# Replacements in a minibinder against a Streptomyces primase/polymerase domain

Target, the N-terminal domain of a Streptomyces bifunctional DNA primase/polymerase: MSNASQADSVWSGRLEPDQATRDTWSSSPHSTVLVGCGLEWDAIVIAPLERGLAALSRLGLPMDRGYPVLADYVRQELIVHVPAGTARRCTAQGTRSLTTGSWLLVPAGQRGSICATWLSIPHHTRLRFVDPGELSDALRQVDQTGAASHASLLPPP

Starting design, a 94-residue minibinder: DIKKLLDALLEFLEAAYEEFKPKNGNGGDSKIIRLFDEIYDKIKYLYRIFSDDDDGGDDKSKPVPKKFRKQLVQIWEEILQLIAEFIALIEERR

Folding the sequences together gives this model.
Amino acid sequence: MSNASQADSVWSGRLEPDQATRDTWSSSPHSTVLVGCGLEWDAIVIAPLERGLAALSRLGLPMDRGYPVLADYVRQELIVHVPAGTARRCTAQGTRSLTTGSWLLVPAGQRGSICATWLSIPHHTRLRFVDPGELSDALRQVDQTGAASHASLLPPP
Amino acid sequence: DIKKLLDALLEFLEAAYEEFKPKNGNGGDSKIIRLFDEIYDKIKYLYRIFSDDDDGGDDKSKPVPKKFRKQLVQIWEEILQLIAEFIALIEERR
């Protein structure tokens, strides 16, 4: 994924970085940055990664339509952005809500990293979010149907 | 030895964290705590990669797939960037 610079630029611009941070982003194409949650968005952290992917599949959401979804391959977690103030609506077990007072690692540069990889790139001008209640229901459905999912989710190239 | 380097980094991070962790249960600085957790988890990940290597080499340039080598370098560079950010934030708070 090498052509997401415009969408990343808009998303990273919403972080209002100081001068030192901007200089770092310019010099490192795989830069990441910690951003506060609760103002522009909340997030749901789903473990393990394959469980989160199965839930997104059950939702049938188009992954090329700007719903921000990150993978953290170091922690084997999927991170799904949801509207600010709504993370607590996801009540499925084995999830963490990131809201006011929480911080999320996001790509700031073009390439992203193994620790913060866009699986669904944010729309370049619009905030599009997964509904946390629907995500919660999808996770419960995944949990009820058992672990028929394939477990060969390797780090991306 | 890469494991010795990782051990030294962990000792440094833990000492710095002790200075800024919650002392009276008030939670401390949440960004400093999150930076610590991000760095710590990445170091643990590197520990796992180098501990699962059974090729017999102790060199950081072990024969791993080219794609995996890039990921290891990328994680290492991110660790260094986060450490710099952590140090800057600590100095800002002193």

The site spanned target strands bearing Thr32, Leu34, Trp103 and Leu105, and loops bearing His30, Val74, Arg75 and Ser113 to Cys115. Binder helix 2 lay against the target's Leu34, Trp103, Val74 and Arg75, while helix 3 met its His30, Thr32, Ser113 and Ile114. Each reported effect came from assessing a predicted interface, so structures and outcomes alike were computed, not measured.

## 1. p.Gln71Tyr

With p.Gln71Tyr, the modelled interaction got stronger. The helix 3 glutamine had rested on target Ile114; tyrosine kept that contact and reached Pro155, while binder Lys67 and Phe68 picked up target Leu154. Binder Gln74 also gained a hydrogen bond to the target's Ile114 backbone. An aromatic ring probably suited this nonpolar patch better than an amide. This mutant became the baseline.

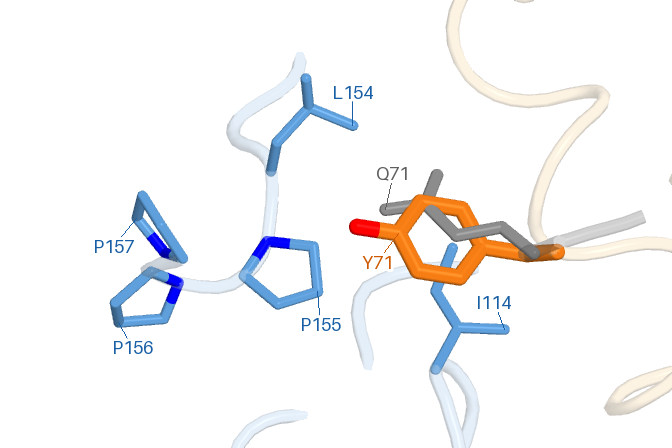
The p.Gln71Tyr replacement, old side chain gray and new orange, with target Ile114 and Leu154 to Pro157 in blue. Here and below, any dashes link polar atoms that lie close in one sampled model; the text goes by what most predictions agree on, which may be fewer bonds.

## 2. p.Tyr45Gln, p.Tyr71Phe, p.Gln74Glu

Combining p.Tyr45Gln, p.Tyr71Phe and p.Gln74Glu made the modelled interaction far weaker. In the baseline, binder Tyr45 covered target Val74, Tyr71 covered target Ile114 and Pro155, and Gln74 lay against target His30 and Ser113. The mutant could not be placed reliably. Losing the ring over Val74 was one plausible cause, but no replacement was isolated.

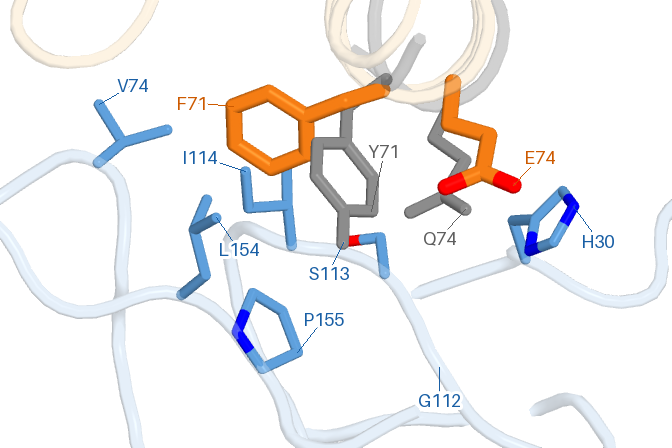
The p.Gln74Glu and p.Tyr71Phe replacements, overlaid on the baseline pose near target His30, Ile114 and Pro155.

## 3. p.Glu78Val

The single replacement p.Glu78Val weakened the modelled interaction sharply. On helix 3, Glu78 had hydrogen-bonded to target Thr32 and Ser113 and touched Leu105 and Cys115. Short, nonpolar valine cannot make those bonds, which may explain why no dependable pose emerged.

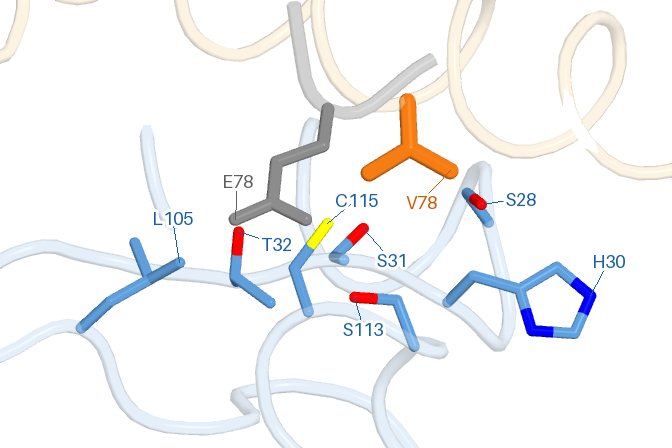
The p.Glu78Val replacement, overlaid on the baseline pose among target Thr32, Leu105, Ser113 and Cys115.

## 4. p.Ser30Gly, p.Lys31Gln, p.Tyr71Gly

The mutant carrying p.Ser30Gly, p.Lys31Gln and p.Tyr71Gly had a much weaker modelled interaction. Binder Ser30 had hydrogen-bonded to target Trp103 and the Gly101 backbone, and binder Lys31 had leaned on the same tryptophan. Glycine at 71 removed the ring covering target Ile114 and Pro155, and both glycines may have loosened their helices. The placement was too uncertain to show new contacts.

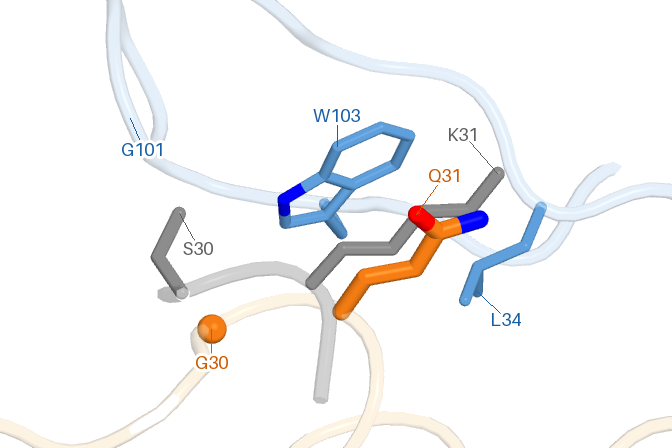
The p.Lys31Gln and p.Ser30Gly replacements beside target Leu34, Gly101 and Trp103.

## 5. p.Lys42Asp, p.Tyr71Gly, p.Gln74Ile

After p.Lys42Asp, p.Tyr71Gly and p.Gln74Ile, the modelled interaction was far weaker. Binder Lys42 had touched target Cys115 near the like-charged Arg75, so an acid there looked reasonable. However, the ring at 71 was gone again, and isoleucine at 74 offered no side-chain partner for the target's Ile114 backbone. Without a trustworthy pose or single replacements, these effects could not be separated.

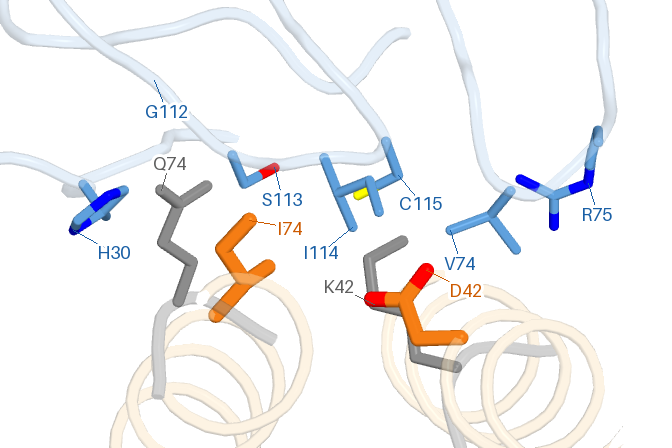
The p.Gln74Ile and p.Lys42Asp replacements with target His30, Arg75, Ile114 and Cys115.

## 6. p.Glu78Met

Introducing p.Glu78Met left the modelled interaction much weaker, with no settled binding position. Methionine has the reach that valine lacked, yet it fared similarly. Together the two mutants suggested that the glutamate's hydrogen bonds to target Thr32 and Ser113 mattered beyond simply filling space.

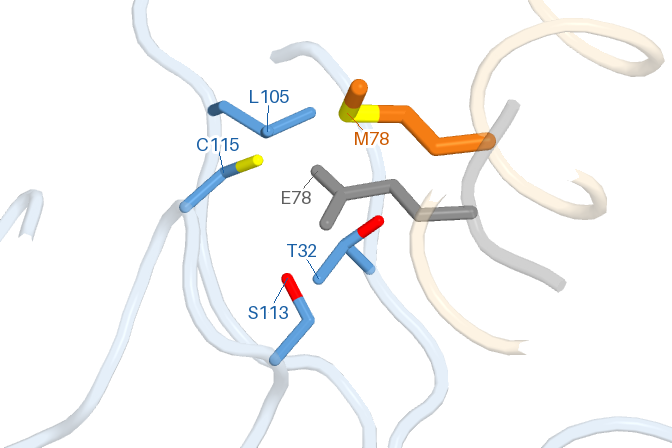
The p.Glu78Met replacement facing target Thr32, Leu105, Ser113 and Cys115.

## 7. p.Asp41Thr, p.Gln74Glu

Together, p.Asp41Thr and p.Gln74Glu made the modelled interaction far stronger. On helix 2, position 41 traded a salt bridge with target Arg75 for a hydrogen bond, and binder Asp37 took up a salt bridge instead. Binder Arg34 also lost its proximity to the like-charged target Arg96.

Binder Glu74 kept the glutamine's contacts with target His30, Ser113 and the Ile114 backbone, where a carboxylate may have been the better hydrogen-bond acceptor. Neither replacement could be credited alone, and both entered the baseline.

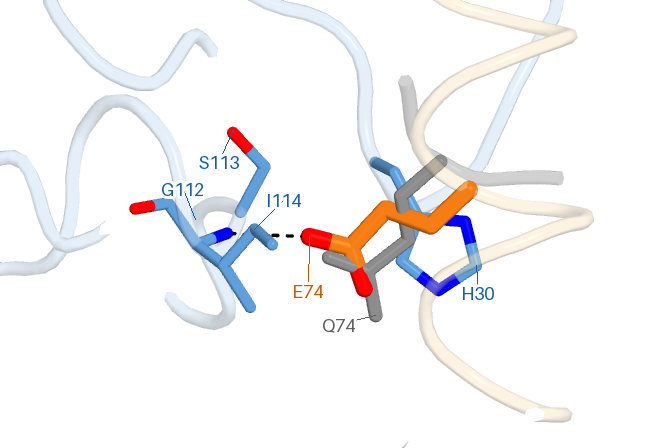
The p.Gln74Glu replacement beside target His30, Gly112, Ser113 and Ile114.

## 8. p.Lys67Leu, p.Gln81Phe

Pairing p.Lys67Leu with p.Gln81Phe weakened the modelled interaction. Binder position 67 had no lasting target contact with either residue. Further along helix 3, Phe81 still touched target Thr24 but gave up the glutamine's hydrogen bond to the Thr32 backbone, apparently without compensation in this mutant.

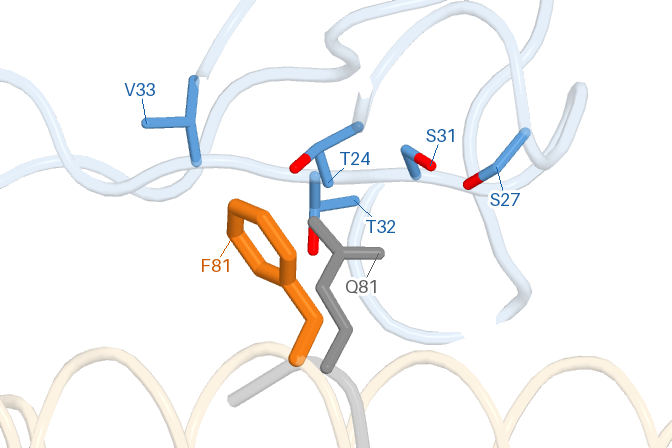
The p.Gln81Phe replacement near target Thr24, Ser27 and Thr32.

## 9. p.Arg34Asn, p.Lys42Tyr, p.Gln81Phe

With p.Arg34Asn, p.Lys42Tyr and p.Gln81Phe, the modelled interaction became much weaker. Binder Arg34 had stretched across target Leu34 and Trp103 and hydrogen-bonded to the latter's backbone; the shorter asparagine kept only the packing against Trp103. Binder Tyr42 added target Val74 and a hydrogen bond to Arg75, and binder Phe81 rested on target Thr32. The lost arginine contacts seemed the likeliest cost.

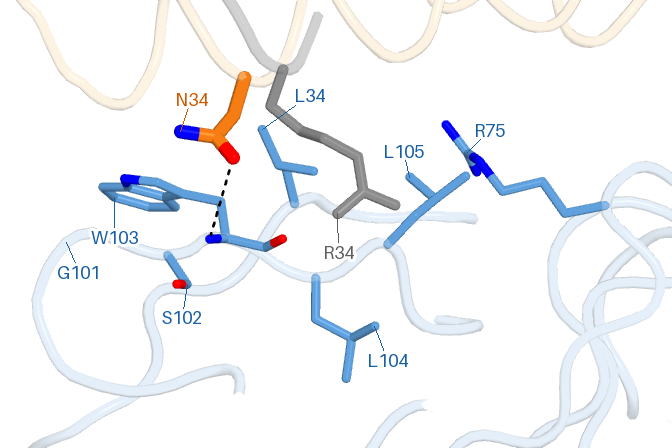
The p.Arg34Asn replacement with target Leu34, Arg75 and Gly101 to Leu105.

## 10. p.Asp37Ser, p.Ile75Met, p.Glu85Ala

The set p.Asp37Ser, p.Ile75Met and p.Glu85Ala greatly weakened the modelled interaction, leaving the pose unresolved. Serine removed a charge that had paired with target Arg75, and flexible methionine replaced a branched side chain seated on target Ile114. Either could have mattered; binder Glu85 had made no consistent contact.

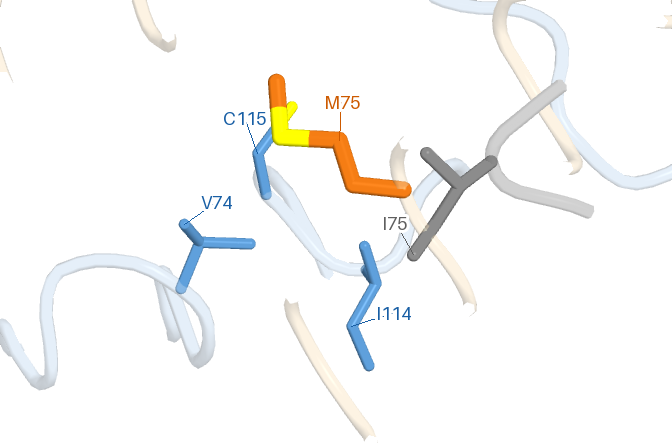
The p.Ile75Met replacement near target Val74, Ile114 and Cys115.

## 11. p.Lys31Leu, p.Arg34Pro, p.Glu77Leu

Under p.Lys31Leu, p.Arg34Pro and p.Glu77Leu, the modelled interaction got far weaker and the binder moved. Binder position 31 left target Trp103 for Gly101, Pro34 only grazed target Arg96, and Leu77 lost the glutamate's hydrogen bonds to target Ser28 and His30. Besides dropping the arginine's contacts, proline probably distorted helix 2.

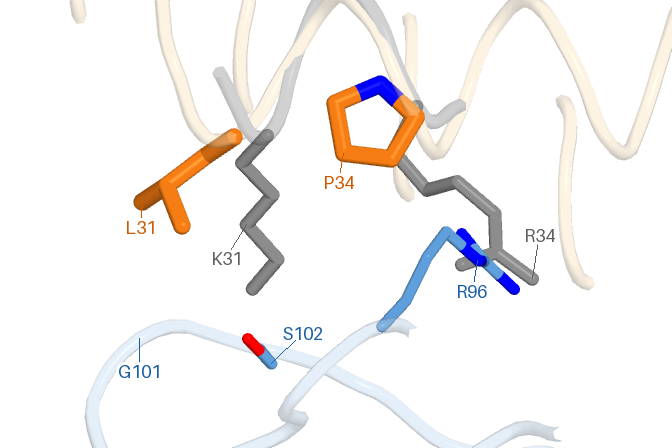
The p.Arg34Pro and p.Lys31Leu replacements, with the old binder overlaid on the new pose, near target Arg96, Gly101 and Ser102.

## 12. p.Lys42Tyr, p.Ile49Leu, p.Gln81Phe

The replacements p.Lys42Tyr, p.Ile49Leu and p.Gln81Phe strengthened the modelled interaction, and all joined the baseline. Binder Tyr42 removed a positive charge near target Arg75 and covered Val74 as well as Cys115. Binder Phe81 lay on target Thr24 and Thr32, while position 49 made no stable contact. Reduced repulsion and broader packing plausibly helped. Mutant 9 had shared two of these replacements, which pointed further to p.Arg34Asn as its liability.

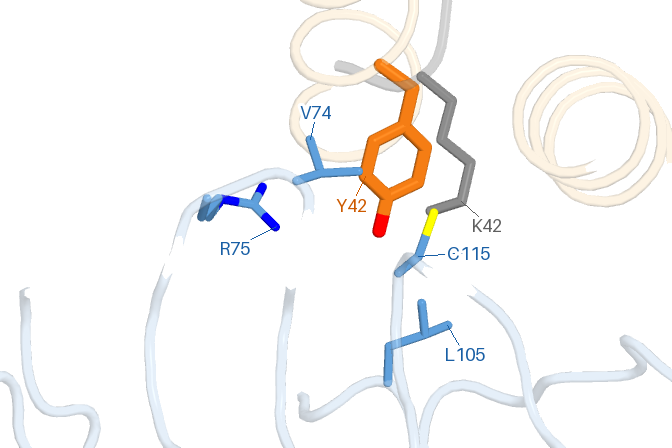
The p.Lys42Tyr replacement among target Val74, Arg75, Leu105 and Cys115.

## 13. p.Lys67Ala, p.Phe68Arg, p.Glu74Asp

For p.Lys67Ala, p.Phe68Arg and p.Glu74Asp, the result was a weaker modelled interaction. Binder position 67 remained out of contact, and Arg68 lost the phenylalanine's hold on target Leu153. Binder Asp74 hydrogen-bonded to target His30 but seemed too short to reach Ser113 and Ile114. The pose moved, and binder Glu78 parted from target Thr32.

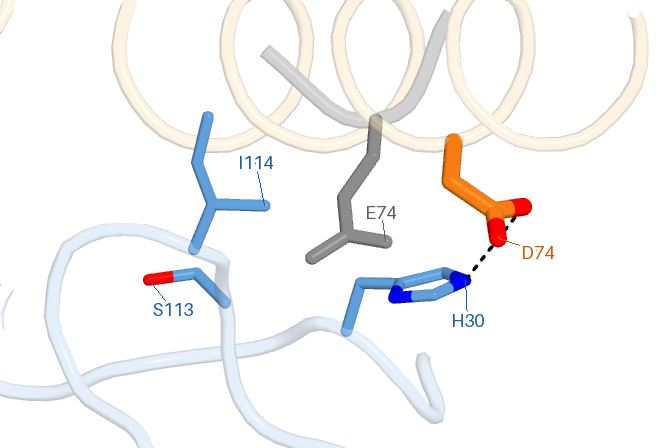
The p.Glu74Asp replacement with target His30, Ser113 and Ile114.

## 14. p.Ile75Ala

On its own, p.Ile75Ala made the modelled interaction weaker. Alanine no longer reached target Ile114, and the binder resettled: its Tyr42 moved from target Val74 to Ile114, and its Glu74 lost the backbone hydrogen bond. The isoleucine's shape probably helped hold helix 3 in position.

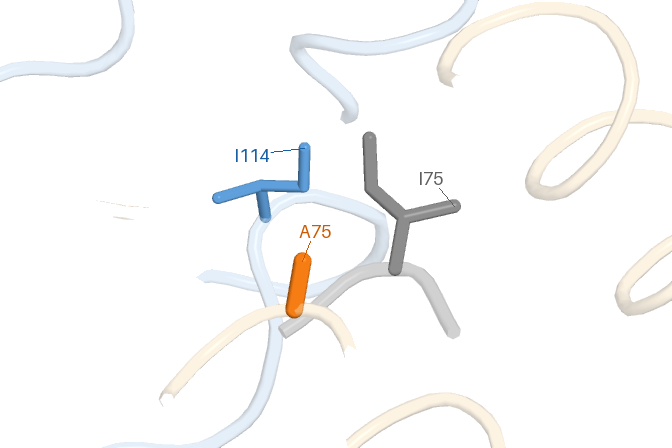
The p.Ile75Ala replacement opposite target Ile114.

## 15. p.Leu35His, p.Glu38Ser, p.Tyr71Phe

Applying p.Leu35His, p.Glu38Ser and p.Tyr71Phe gave a far weaker modelled interaction. Binder Ser38 scarcely reached target Arg75, where glutamate had formed a salt bridge, and binder Thr41 lost its hydrogen bond to that arginine. Binder His35 still met target Leu34, though with a more polar side chain, and Phe71 stayed on target Ile114. The missing charge pair was a likely contributor.

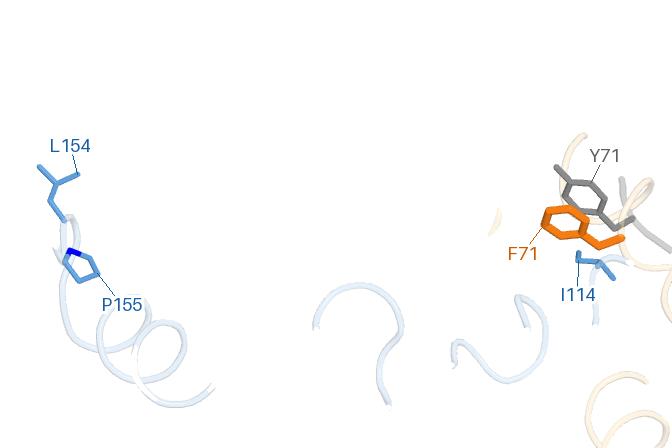
The p.Tyr71Phe replacement beside target Ile114, Leu154 and Pro155.

## 16. p.Ser30Ala, p.Glu38Asp, p.Phe68Tyr

With p.Ser30Ala, p.Glu38Asp and p.Phe68Tyr, the modelled interaction grew stronger, and all three were kept. Binder Ala30 gave up a hydrogen bond to target Trp103, while Asp38 preserved the salt bridge to target Arg75. Where binder Phe68 had only touched target Leu153, tyrosine hydrogen-bonded to its backbone and lay against Leu154 and Pro155. This wider hold on the target's tail may have outweighed the loss.

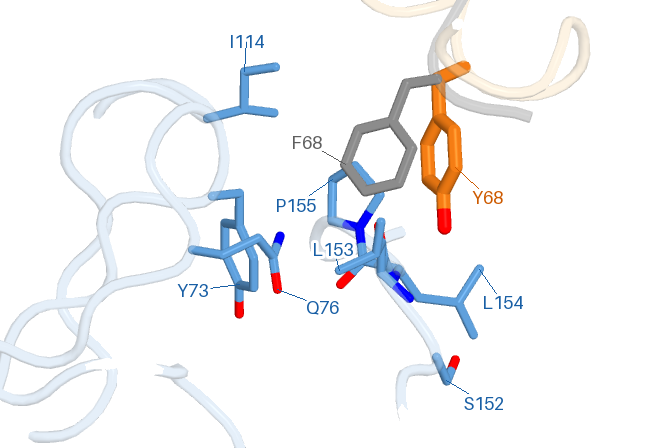
The p.Phe68Tyr replacement against target Leu153, Leu154 and Pro155.

## The resulting design

Mutant 16 was the best overall, with a far stronger modelled interaction than the start. It carried p.Ser30Ala, p.Glu38Asp, p.Asp41Thr, p.Lys42Tyr, p.Ile49Leu, p.Phe68Tyr, p.Gln71Tyr, p.Gln74Glu and p.Gln81Phe.

Final sequence: DIKKLLDALLEFLEAAYEEFKPKNGNGGDAKIIRLFDDIYTYIKYLYRLFSDDDDGGDDKSKPVPKKYRKYLVEIWEEILFLIAEFIALIEERR

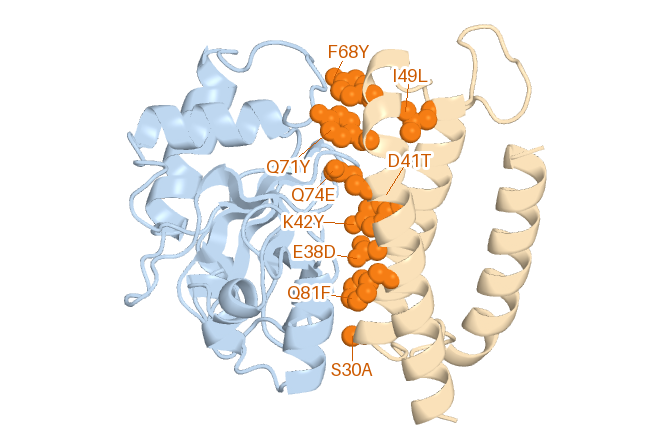
The whole final complex, target pale blue and binder pale orange, with side chains that differ from the start as orange spheres.

## What this target wanted from a binder

On helix 3, the predictions favored glutamate at 78, bridging target Thr32 and Ser113, and tyrosine at 71 with isoleucine at 75 around target Ile114. Single replacements supported those three. Combined replacements also pointed to glutamate at 74, long enough to reach the target's Ile114 backbone, and tyrosine at 68 against target Leu153 to Pro155.

On helix 2, where replacements always came in groups, they favored arginine at 34 across target Leu34 and Trp103, acids at 37 and 38 with threonine at 41 around target Arg75, and tyrosines at 42 and 45 over target Val74.

The predictions argued against nonpolar residues at 78, shortened side chains at 34, 74 or 75, loss of the acids at 37 or 38, and glycine or proline within the contacting helices.